The target is a bacterial Abortive infection protein-like C-terminal domain-containing protein.

Target sequence: MLTRPEIFMITNGYIGVSSGYLGDFSYRTHEEFYPYFCDLDISPTAYEGTTRQKFLTILENADAITQAKIIRGVLKKYPVDFFPEDQRQAKQRSFLAIEELIRRLEGGQGVSVNVLIITNKVVERAIQDTKVLIETNGATSGVDRIHTTLHGYLKEVCKQAGIEVEENETLTQVFKKLKINHPALQKAGPRQHDIDHIINSFSIALDKLNPIRNKASLSHPNEELLEEDEAMFVLNAAQTVLNYLNSKFKL

Starting minibinder: SPEDPSLRGPEGEKIKLKDDIDQLQMGIEYLEHAISKNERVTAVINLNNGIEIKVDKIESDDSVEQVKNIYRKTISRIKAVKADLEKKLQ

The two are predicted to dock like this:
Amino acid sequence: MLTRPEIFMITNGYIGVSSGYLGDFSYRTHEEFYPYFCDLDISPTAYEGTTRQKFLTILENADAITQAKIIRGVLKKYPVDFFPEDQRQAKQRSFLAIEELIRRLEGGQGVSVNVLIITNKVVERAIQDTKVLIETNGATSGVDRIHTTLHGYLKEVCKQAGIEVEENETLTQVFKKLKINHPALQKAGPRQHDIDHIINSFSIALDKLNPIRNKASLSHPNEELLEEDEAMFVLNAAQTVLNYLNSKFKL
Amino acid sequence: SPEDPSLRGPEGEKIKLKDDIDQLQMGIEYLEHAISKNERVTAVINLNNGIEIKVDKIESDDSVEQVKNIYRKTISRIKAVKADLEKKLQ
């Protein structure tokens, strides 16, 4: 069942309200919403009040499966591209949060549709899983996943901060952009110049030790796995970069 | 919708006030939840007369406690508006 804070996030955070109207619903388009977008036989005429009140009453009185169908219908009616470009980043975050609510309402049985948002927790999980594999099996192949995931995380942080990143930029190049432009990384102590050089050296090491991503790997794909000591070095370097960023972002 | 006859006249105005009061209460609950979870959220409350109540801008370098104080300030504004509308409903 949806909580009232979750319902508020859906209505006010994602759909939007203007002068008491939920999104662009008219009386007629609200009638059409449930059969067309939700595959539900619900009629708003059975309810009283504003369009916003009717939507809330219908949603709050529905069971979990019906709630899931309604908010899936919301995502179909209002895809992220519906919104102005300057709102899309925020709407994308809400869209993903709503998909998590749908999974919960449906009993959590389905595998999540791959969310392309890479958080610091996704990076932490990749580091921890790879550490376990090295320690238990001596398997070092997970190191490229650490690089890919950390690279994707840095791109996502840049995107959320409005920092433009090209598709072909390396982890080192993305990290340099992040350092220069991200507000949370602008608070400098007396040693910040030295810290920036040290952290940049870690990003270079991560790029150099990525056997799948560098030019030399085109000749030796997947057969040039790191030794365990080198894999642990990469793992620890990635963890150090992540811990630094978590501290700066107050995570 | 402007075509819904149940929203016209004194009874319709009362329905709109109740709608606005519930939205304000939901906004309070949303921000209280964000405080309890140390979450960073935005919120906009739209009243039937077109008035908006927004959470003040949160900077990425604001501390957890600074963010909570922003939400507490917004909750205080919401509660004041809610109390005024509750008087009109009486």

Every structure here is predicted, and every binding verdict is computed from those models rather than measured.

Is S1G, which replaces a binder serine resting against the target's S26, an upgrade over the starting design? No, it's predicted to be a sideways move, so the start remains the running best. The glycine hydrogen-bonds through its backbone to the target's Y21 instead, perhaps trading one minor contact for another.

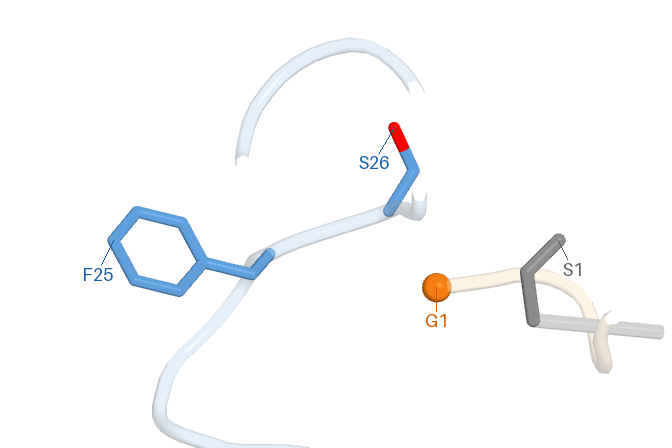
S1G near the target's F25 and S26, with the old binder laid onto the new pose, the old residue gray, the new one orange and the target's residues blue. The close-ups each come from a single predicted structure, whose polar contacts are dashed; only those that persist from model to model count as bonds in the text.

Would S1D, putting an acid in place of that same serine beside the target's S26, make the binder bind any differently? No, essentially no differently in the model. The aspartate finds no lasting partner, which suggests that the serine's contact contributes little.

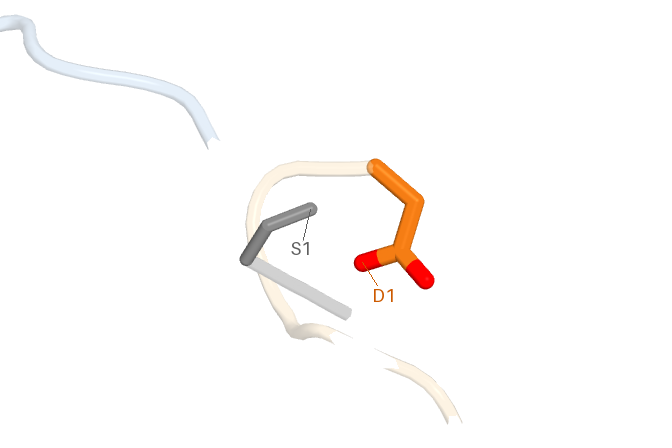
S1D, with the old binder laid onto the new pose and no target residue near enough to draw.

The binder's L7 sits in a loop and leans on the target's G49 and T50. Does L7S enhance binding? No, it reduces predicted binding. The serine keeps no steady contact, probably because it is too short to cover the surface that leucine reaches.

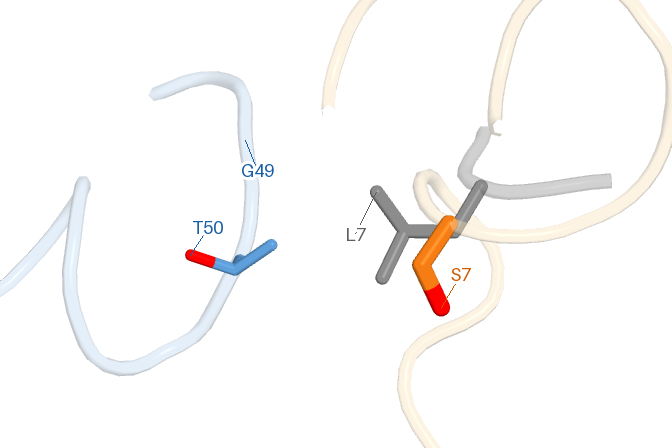
L7S beside the target's G49 and T50.

On the binder's first helix, H33 touches the target's P5. Would H33S compromise the binder's hold? Unlikely; the modelled hold stays about the same. Serine still meets the proline, so the histidine ring appears dispensable.

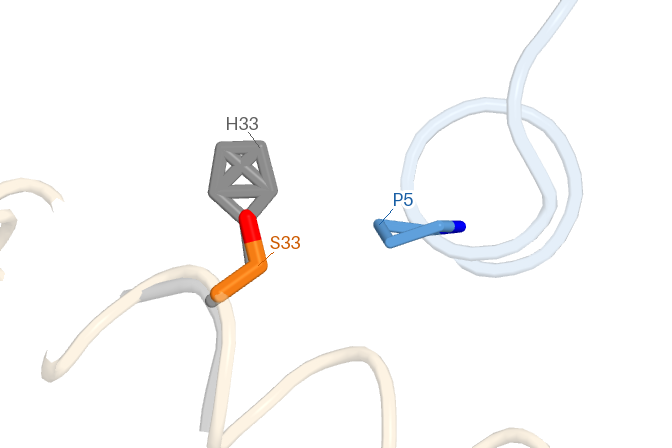
H33S beside the target's P5.

Earlier in that helix, D19 forms a salt bridge with the target's R52, hydrogen-bonds to its T50 and lies against its Q53. What's D19Q likely to do to binding? Diminish it greatly, according to the prediction. Glutamine keeps only the Q53 contact, and the binder's I15 loses its backbone hydrogen bond to Q53. A longer, neutral amide apparently cannot stand in for a compact carboxylate that serves both arginine and threonine.

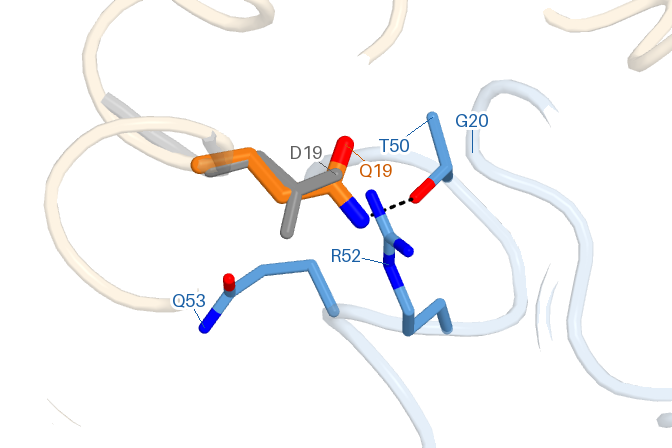
D19Q among the target's G20, T50, R52 and Q53.

The binder's loop residue D4 pairs with the target's K54. Is it true that D4E would leave binding unaffected? Yes, predicted binding is essentially unaffected. Glutamate preserves the salt bridge and also reaches the target's Y27, so the loop seems to accommodate the extra length without profiting from it.

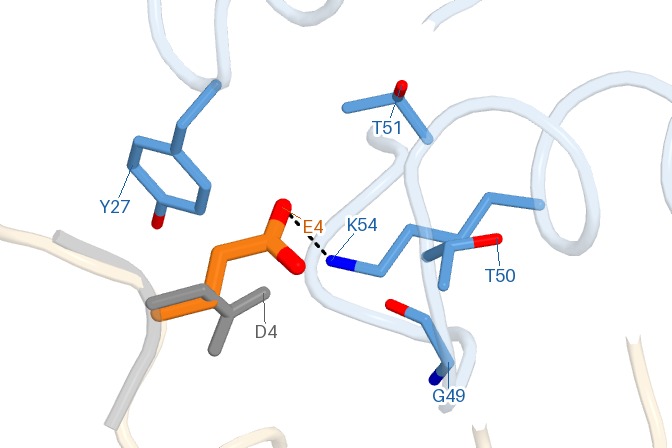
D4E with the target's Y27, G49, T50, T51 and K54, the old binder overlaid on the new pose.

Y30, on the binder's first helix, lies across the target's P5, F8 and M9. Is Y30N an upgrade over the running best? No, it's a predicted downgrade. Asparagine touches only F8, and the binder's A43 loses its own contact with that ring. This nonpolar patch probably suits a broad aromatic side chain better than a small, polar amide.

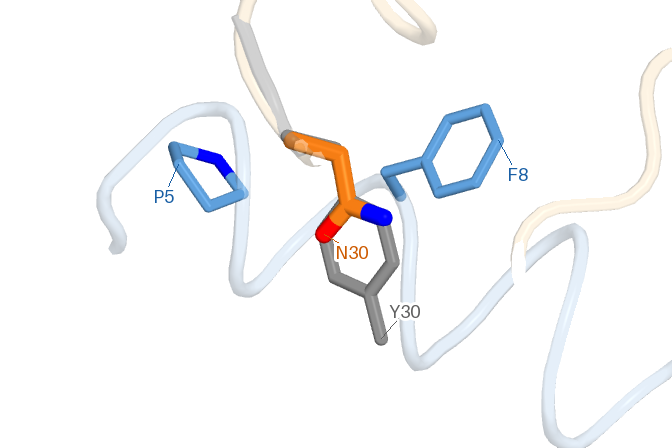
Y30N with the target's P5 and F8, the old binder overlaid on the new pose.

On the binder's first strand, N46 rests on the target's V17 and hydrogen-bonds to that residue's backbone, while its own backbone bonds to the target's R52. Would N46D change how the binder binds? Yes, it is predicted to bind more strongly, and this mutant becomes the running best.

The aspartate settles along the target's V17, S18 and S19 and hydrogen-bonds to the backbone of S19 and G20. It keeps the backbone bond to R52 and adds a salt bridge there. A carboxylate is well suited to accepting hydrogen bonds from a loop's backbone NH groups, which may explain the gain. That gain comes even though the binder's D4 and D20 lose their salt bridges and its D19 loses the hydrogen bond to the target's T50.

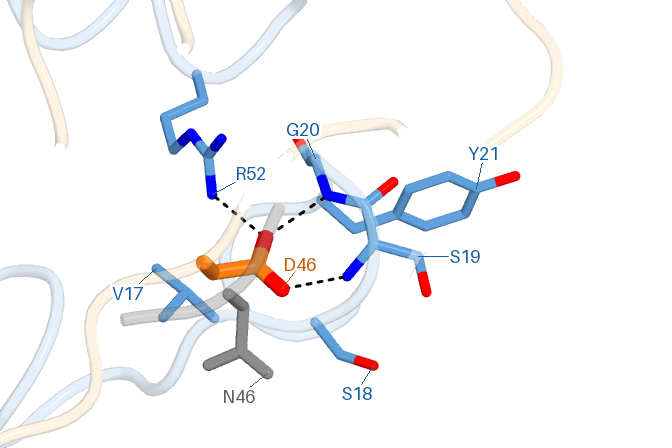
N46D with the target's V17, S18, S19, G20, Y21 and R52.

With N46D carried forward, D22 on the binder's first helix has a salt bridge to the target's R4. Does the D22Q mutant enhance binding? No, computed binding is about the same, and the swap is not kept. Glutamine lies against the target's L56 instead. Either the bridge is worth little or the new contact makes up for it.

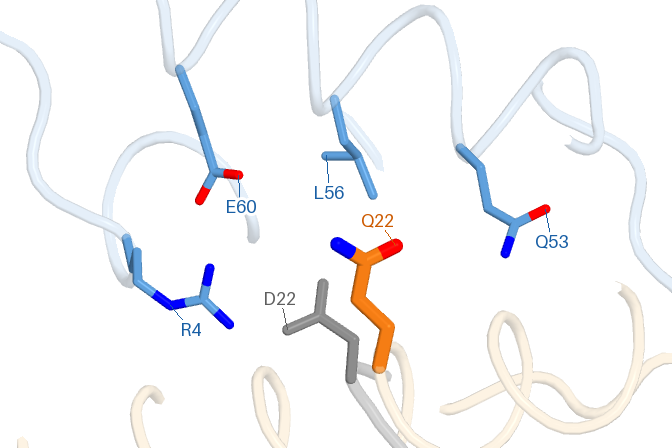
D22Q with the target's R4, Q53, L56 and E60.

The binder's strand residue V44 hydrogen-bonds through its backbone to the target's N12. Would V44K compromise the hold? Yes, the model expects a weaker one. Lysine keeps that bond and adds another to the backbone of the target's V17, while the binder's D19 and D20 recover their lost interactions. However, the binder's D46 loses its contact with the target's S19 and its bond to G20, and the binder's E29 no longer rests on the target's R4. Disturbing D46 may cost more than the new bonds repay.

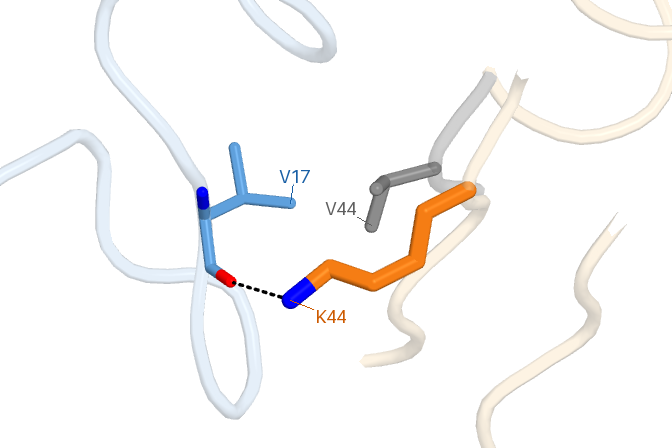
V44K beside the target's V17, the old binder overlaid on the new pose.

What's D46R likely to do to binding, replacing the binder aspartate that engages the target's V17 to G20 loop and R52? Sharply diminish it, the model predicts. Arginine retains only the V17 contact and the backbone bond to R52. Its side chain cannot accept the loop's hydrogen bonds and brings positive charge near another arginine, both plausible reasons for the drop. Other contacts shift too, but regaining some at the binder's D4 and D19 does not compensate.

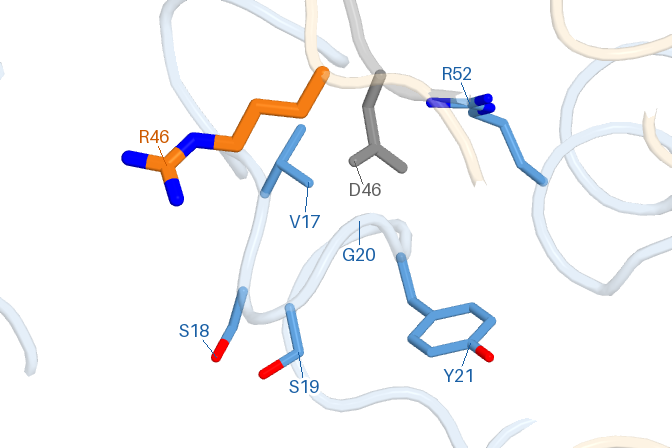
D46R with the target's V17, S18, S19, G20, Y21 and R52.

In the running best, the binder's L7 touches the target's T50. Is it true that L7F would leave binding unaffected? Yes, the prediction hardly moves, and leucine stays. Phenylalanine spreads over the target's Y27, G49 and T50, while the binder's S1 and D46 give up some contact. Taken with L7S, this suggests that the position needs nonpolar bulk and that leucine supplies enough.

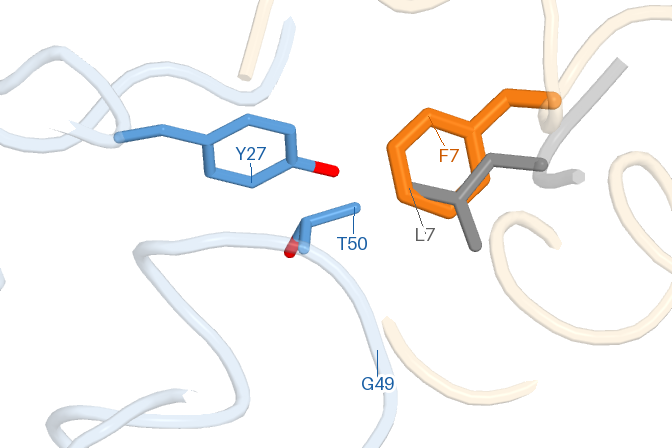
L7F beside the target's Y27, G49 and T50.

The binder's loop residue N48 only grazes the target's S19, G20, T50 and R52. Is N48K an upgrade over the running best? Yes, it's a predicted upgrade, and it joins N46D in the new running best.

Lysine lies against the target's G20 and T50 and hydrogen-bonds to the G20 backbone, probably because its length lets the amine reach the carbonyl oxygen. The binder's opening loop also gains contacts, with P2 and E3 meeting the target's Y21 and the binder's P5 meeting the target's Y27, so some of the benefit may be indirect. Meanwhile the binder's D46 loses its S19 packing and R52 salt bridge, hinting that its hydrogen bonds matter more than that charge pair.

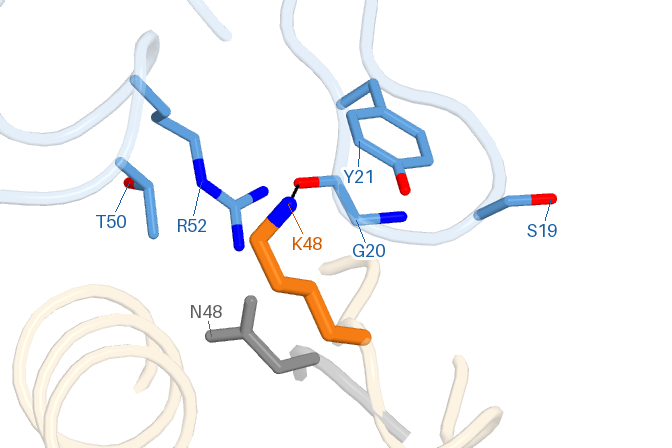
N48K among the target's S19, G20, Y21, T50 and R52.

K79, on the binder's second helix, has no lasting contact with the target. Would K79E make any difference to binding? No, essentially none is predicted, and the swap is dropped. Glutamate finds no partner either, so the charge reversal presumably falls outside the interface.

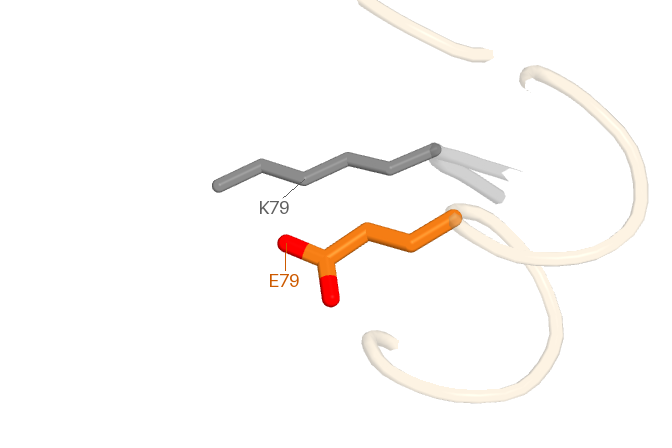
K79E, with no target residue near enough to draw.

M26, on the binder's first helix, nestles among the target's R4, I7, F8 and L56. Does M26K enhance binding? No, modelled binding is essentially unaltered, so methionine stays. Lysine still touches F8 and L56, perhaps through its hydrocarbon stem, but puts a positive charge near R4, and the binder's E29 stops resting on that arginine. The contacts don't explain why this costs so little.

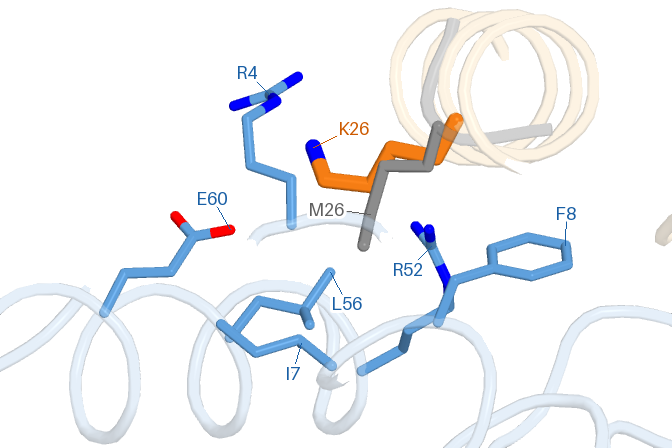
M26K with the target's R4, I7, F8, R52, L56 and E60.

The best design overall carries N46D and N48K. It ranks far above the start in predicted binding, and its interface is modelled with confidence.

Final sequence: SPEDPSLRGPEGEKIKLKDDIDQLQMGIEYLEHAISKNERVTAVIDLKNGIEIKVDKIESDDSVEQVKNIYRKTISRIKAVKADLEKKLQ

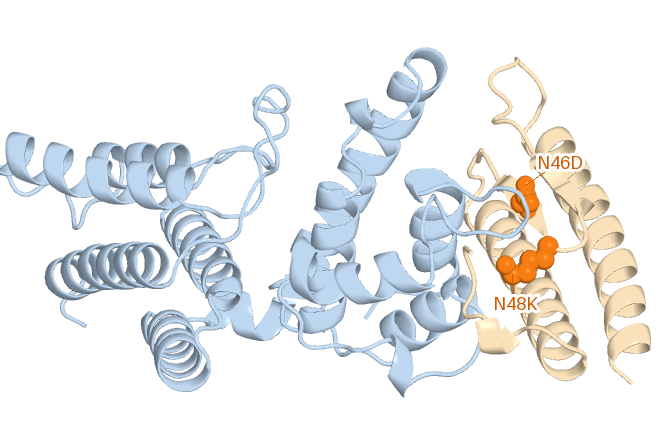
The final complex, with the target pale blue, the binder pale orange and the side chains introduced by N46D and N48K as orange spheres.

So what does this target want? The predictions favor side chains that bond to the backbone of its V17 to G20 loop: aspartate at binder position 46 to accept hydrogen bonds, and lysine at 48 to donate. They also strongly favor aspartate over glutamine at 19, facing the target's T50 and R52. Around these polar contacts they favor bulk, with tyrosine at 30 over the target's P5 and F8, and leucine or phenylalanine at 7 against its G49 and T50.

Binder positions 1, 4, 22, 26, 33 and 79 tolerate the swaps tried. The models argue most strongly against arginine at 46 and against losing the acid at 19. They also disfavor small polar residues at 7 or 30, and lysine at 44, where an added hydrogen bond comes with a poorer fit at 46.